Interviewer: An aspartate on a strand stands out among the helices and loops of this site on DprA, the DNA protecting protein from Bacilli.

The target sequence is: MTNPANEQLLKLHYILPLSWEKVRNLMKITDDFDEILHISPKFLASQLNIREEKAAQLIKHYKELIQRSMAIYYDQHNITPIPYTDPLYPERLKQLYDAPAVVYAKGDVQLLNRPKMMAVIGSRAATSYSENVLKSILPPLIREQYIIVSGLAKGADRLAHEATIRYGGKTIGVLGHGLFHSYPPQNKELNAYMASEHLLITEYPPYVGVQKWHFPARNRIISGLCEALVVTEAALKSGTLITTELALEQGKDVFAVPGNIFSEQSRGTNKLIKEGAIPVWDGFQILEEIQLFSNSR

The starting 75-residue minibinder is: RRERYARRLALGREFYALFLEFGKRGFDENLEAFLARIPDPVEREPTARLYERARSGNELFFRSALVKLEQVARE

How do they meet?

Designer: That aspartate, target Asp253, forms salt bridges with binder Arg53 on helix 3 and Lys68 on helix 4. These helices supply most of the interface. Every structure and every effect on binding here is a computational prediction, not an experimental measurement. All edits are to the binder, and residues numbered above 75 belong to the target.

Interviewer: What happens with Arg8Tyr, Leu69Val and Glu75Gln?

Designer: They rank far worse, so the start remains the incumbent, the best design so far. Originally Arg8 grazes target Ser296, Leu69 rests on Phe293 and Glu75 pairs with Arg297. The variant cannot be placed reliably, so its contacts are unknown and no single edit takes the blame.

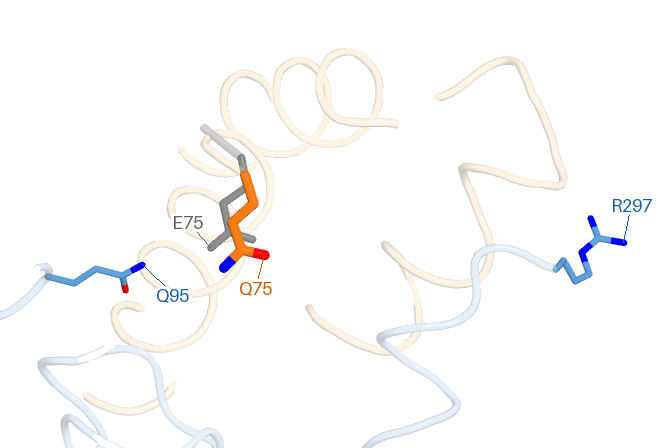
Glu75Gln near target Gln95 and Arg297, with the old side chain gray, the new one orange and target residues blue. Here and below, any dashes link polar atoms that lie close in one sampled model; the discussion ignores those that don't recur across predictions.

Interviewer: And Glu52Ser, on helix 3?

Designer: Predicted affinity increases, and this becomes the incumbent. Neither side chain keeps hold of the target, so contacts don't explain it. Removing a negative charge may suit this acidic site.

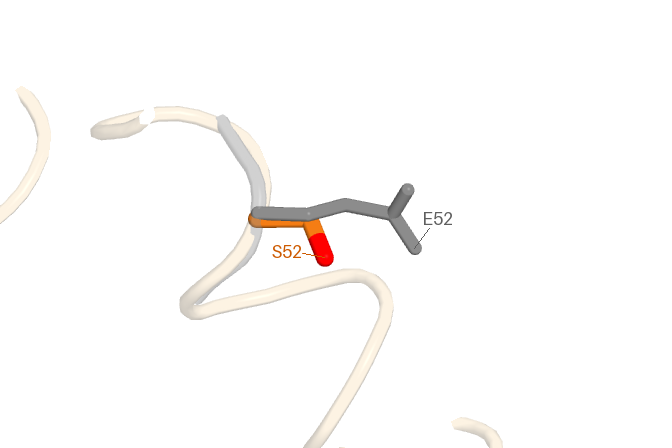
Glu52Ser, with no target residue close enough to draw.

Interviewer: What about Phe61Val, on helix 4?

Designer: It is expected to reduce affinity and is dropped. The ring lies against target Leu248, Glu275, Gly276 and Ala277, while valine only brushes Leu248 and Glu275. It is probably too short to cover that patch.

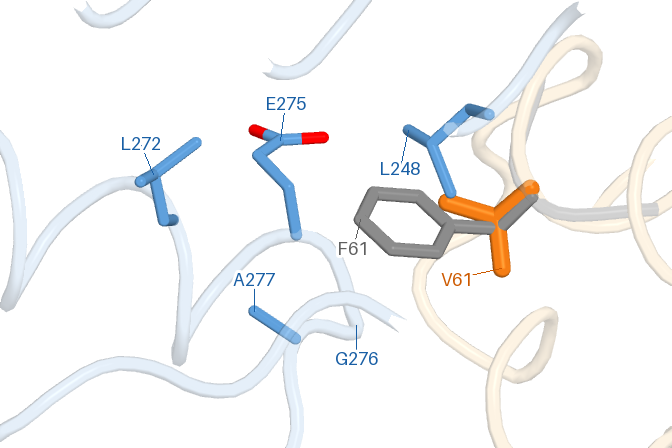
Phe61Val beside target Leu248, Leu272, Glu275, Gly276 and Ala277.

Interviewer: How does Tyr51Phe with Glu75Gln fare?

Designer: The pair comes out ahead in the prediction, and both are kept. Position 51 has no lasting target contact either way. At the binder's tip, the salt bridge to target Arg297 becomes a hydrogen bond. Either edit could be responsible, but that charge pair appears dispensable.

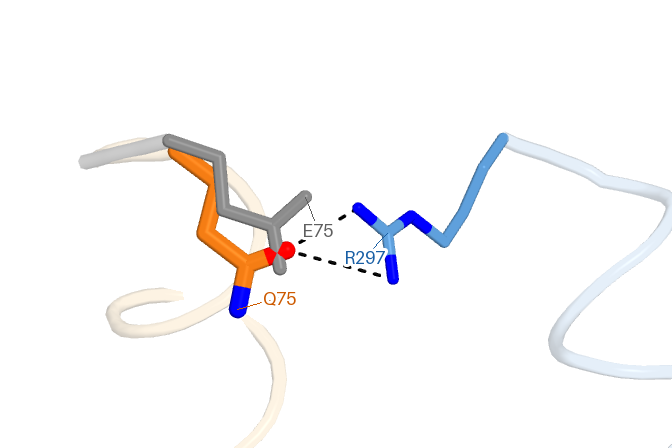
Glu75Gln beside target Arg297.

Interviewer: The next step combines Ala17Pro and Glu43Asp.

Designer: Predicted affinity is essentially unchanged, and the incumbent stays. Position 17, in helix 1, doesn't engage the target, and either acid at 43 merely skims target Ser296.

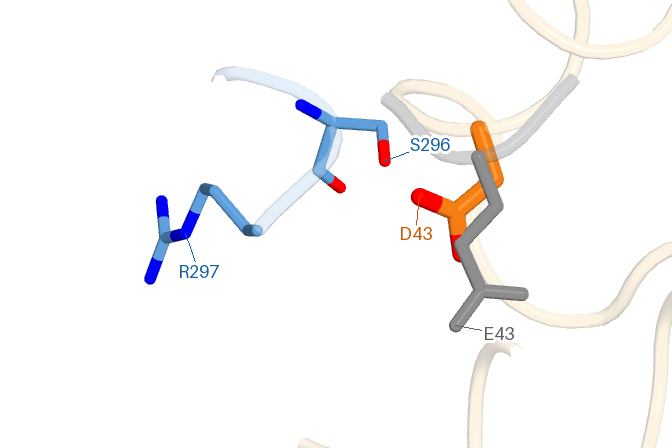
Glu43Asp near target Ser296 and Arg297.

Interviewer: What of Arg8Tyr, Glu43Arg and Thr47Ile?

Designer: This is expected to be a stronger binder, and all three carry forward. Arg43, on helix 3, lies against target Ser296 and hydrogen-bonds to its backbone, while neighboring Val42 also gains contact there. Tyr8 and Ile47 have no steady partners on the target. Arginine's reach and hydrogen-bond donors offer a plausible reason, though the edit isn't isolated.

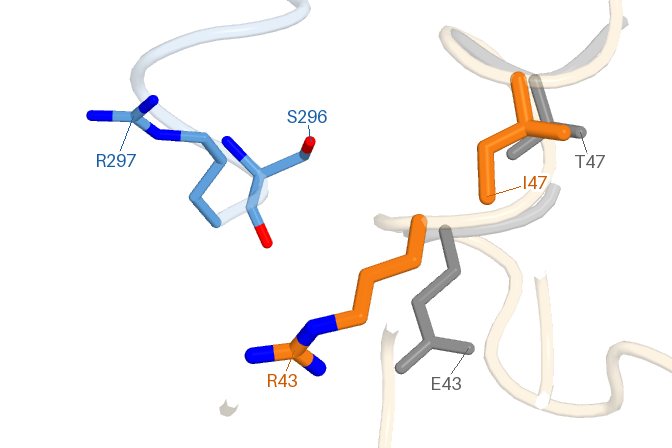
Glu43Arg and Thr47Ile with target Ser296 and Arg297.

Interviewer: Then Arg43Met, Glu45Ser and Asn58Phe?

Designer: Predicted affinity decreases sharply, so none is kept. Methionine meets target Phe293, but its side chain cannot donate the hydrogen bond to Ser296. Ser45 loses a faint touch on Leu292, and Phe58, in a loop, settles against Glu275. The loosened hold on Ser296 may matter, but the effects are entangled.

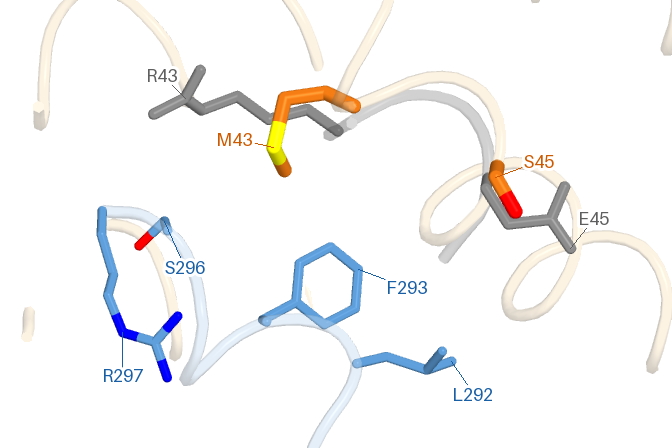
Arg43Met and Glu45Ser near target Leu292, Phe293, Ser296 and Arg297.

Interviewer: How about Ser64Arg, Gln71Glu and Gln75Arg?

Designer: They come out far behind in the prediction and are discarded. On helix 4, Arg64 gains a salt bridge to target Asp253 but gives up serine's hydrogen bond to the Leu248 backbone. Glu71 loses the bond to the Gln250 backbone, and Arg75 only grazes Phe293. A new charge pair may be poor compensation for those backbone bonds.

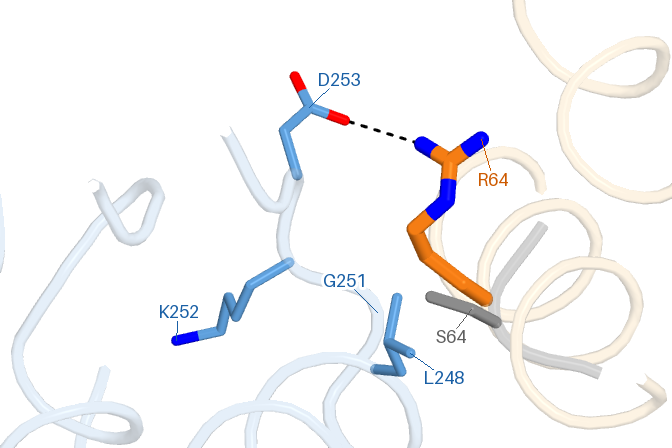
Ser64Arg with target Leu248, Gly251, Lys252 and Asp253.

Interviewer: What does Val72Thr do?

Designer: It ranks about level, leaving the incumbent in place. Threonine, similar in shape but polar, keeps valine's contact with target Arg297 and loses Phe293. This end of helix 4 seems to tolerate some polarity.

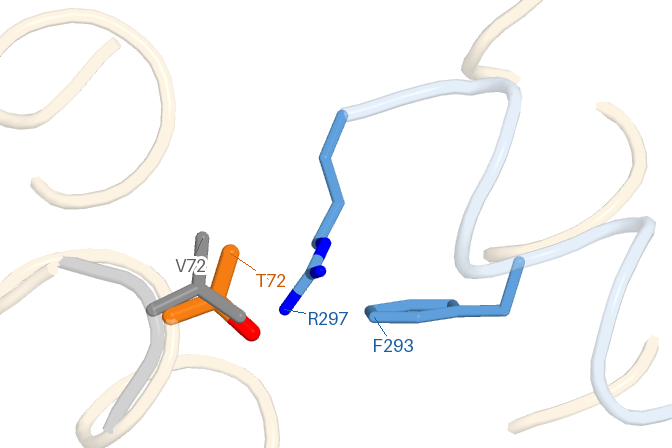
Val72Thr beside target Phe293 and Arg297.

Interviewer: And Leu60Asn, on the same helix?

Designer: It is expected to be a much weaker binder, so leucine stays. Leucine nestles against target Glu245 and Leu248, which asparagine hardly reaches. A polar amide is probably a poor substitute for that nonpolar surface.

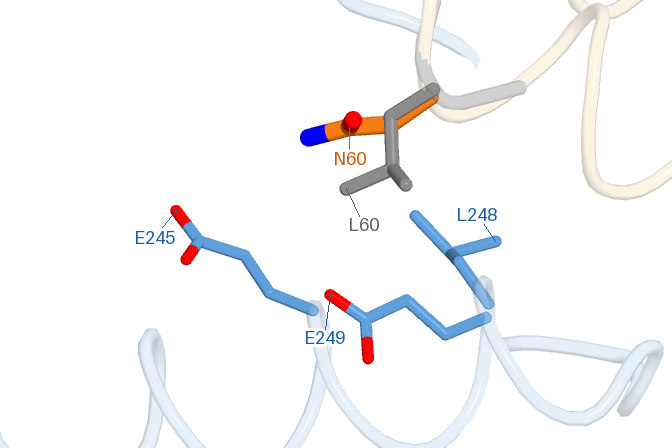
Leu60Asn near target Glu245, Leu248 and Glu249.

Interviewer: What follows from Arg49Thr with Ser64Glu?

Designer: The pair ranks far worse and is set aside. In the incumbent, Arg49 forms a salt bridge with target Glu289 and leans on Leu292, while Ser64 bonds to Leu248. The variant has no trustworthy placement. Threonine cannot make that bridge and glutamate might repel Asp253, but their roles in the result are conjecture.

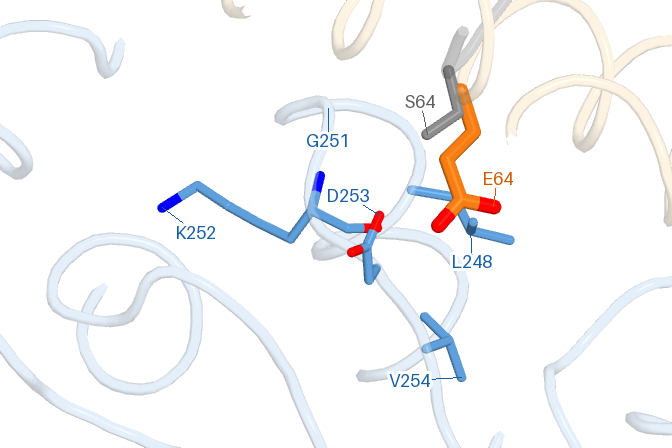
Ser64Glu laid onto the incumbent's pose, near target Leu248, Gly251, Lys252, Asp253 and Val254.

Interviewer: What about Lys68Leu alone?

Designer: It is expected to reduce affinity greatly, and lysine is retained. Leucine still meets target Phe293, but the salt bridge to Asp253 disappears. That suggests the charge is what counts here, and hydrophobic contact cannot replace it.

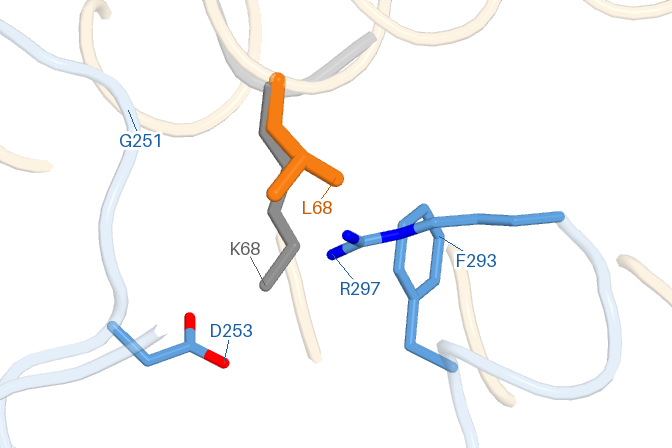
Lys68Leu with target Gly251, Asp253, Phe293 and Arg297.

Interviewer: And Pro46Arg, on helix 3?

Designer: It comes out behind in the prediction and isn't adopted. Arginine keeps proline's contacts with target Leu292, Phe293 and Ser296, adding hydrogen bonds to Ser296 and the Leu292 backbone. However, binder Arg43 loses its hold on Ser296, so the arginines may compete for space.

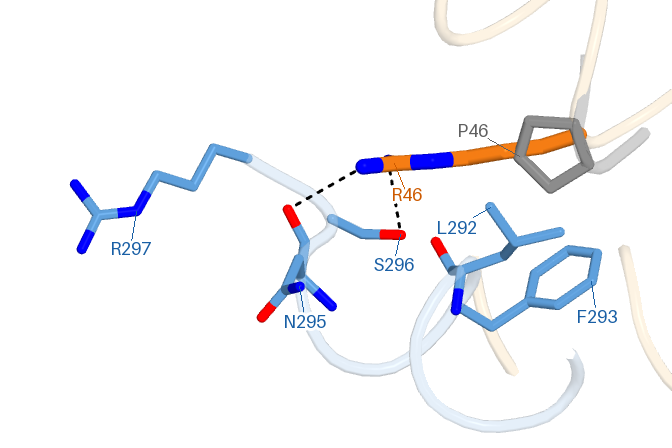
Pro46Arg near target Leu292, Phe293, Asn295, Ser296 and Arg297.

Interviewer: Another step brings Tyr5Glu, Arg53His and Gln71Tyr.

Designer: Predicted affinity decreases steeply, and the incumbent stands. His53 still touches target Ile278 and bonds to the Gly276 backbone, but the salt bridges to Asp253 and Glu289 vanish. Position 5 also lets go of Arg297, and position 71 of Gln250. Shorter, mostly neutral histidine is a likely contributor, though these losses can't be separated.

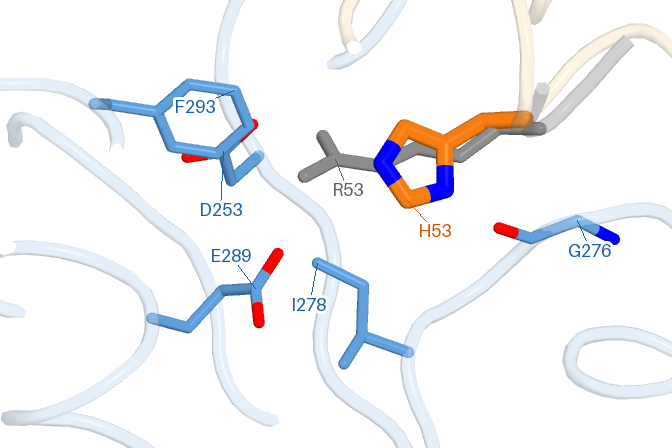
Arg53His among target Asp253, Gly276, Ile278, Glu289 and Phe293.

Interviewer: How does Ser56His do, in the loop between helices 3 and 4?

Designer: It ranks worse, so serine remains. Serine sits against target Glu275 and hydrogen-bonds to its backbone, whereas histidine only skims Lys274 and Glu275. The ring may be too bulky for that close approach.

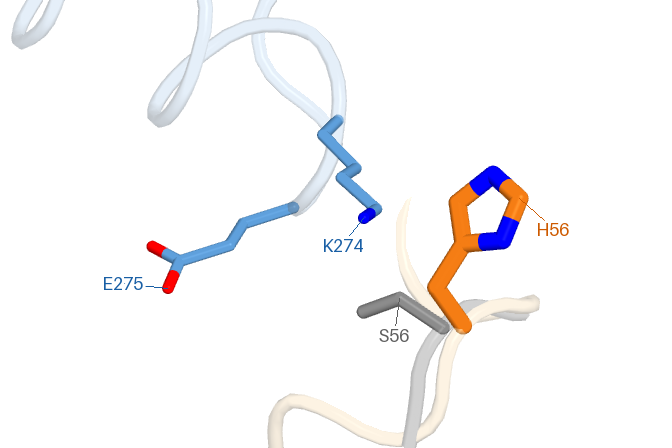
Ser56His beside target Lys274 and Glu275.

Interviewer: And Ser64Gln?

Designer: It is expected to be a weaker binder and is dropped. Glutamine bonds to target Asp253 and the backbones of Gly251 and Lys252, yet loses the Leu248 backbone bond, and contacts shift elsewhere. Along with the arginine and glutamate variants, which carry other edits, this suggests that a small residue fits best.

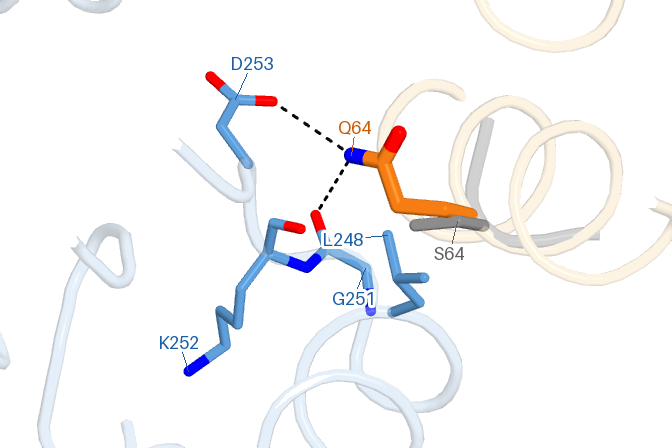
Ser64Gln with target Leu248, Gly251, Lys252 and Asp253.

Interviewer: Which design is best overall?

Designer: The one carrying Arg8Tyr, Glu43Arg, Thr47Ile, Tyr51Phe, Glu52Ser and Glu75Gln. It ranks far better than the start, with a confidently predicted interface.

Its sequence is: RRERYARYLALGREFYALFLEFGKRGFDENLEAFLARIPDPVRREPIARLFSRARSGNELFFRSALVKLEQVARQ

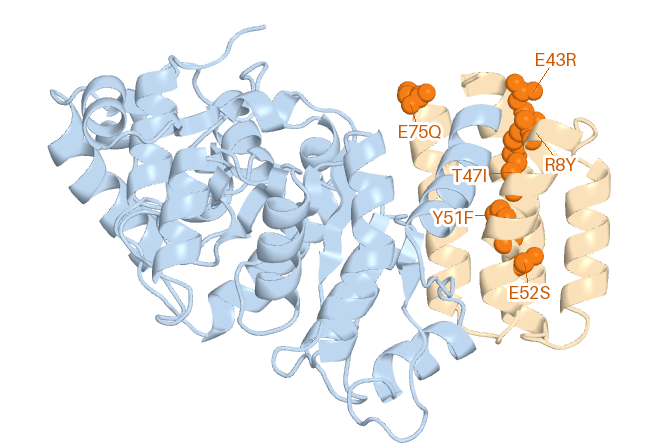
The whole final complex, with the target pale blue, the binder pale orange and side chains that differ from the start as orange spheres.

Interviewer: So what does this target want from a binder?

Designer: The predictions favor long, positive side chains at binder positions 49, 53 and 68, facing target Asp253 and Glu289, with the clearest evidence for Lys68. They favor substantial hydrophobic residues at 60 and 61 against target Leu248, and small hydrogen-bonding serines at 56 and 64 against the target's backbone. Near target Ser296, they prefer compact proline at 46 and possibly arginine at 43. Leu69 and Gln71 seem worth keeping, though neither is edited alone. The changes to avoid are removing those positive charges, making the hydrophobic pair smaller or polar, and enlarging the compact residues, even when a longer side chain offers extra hydrogen bonds.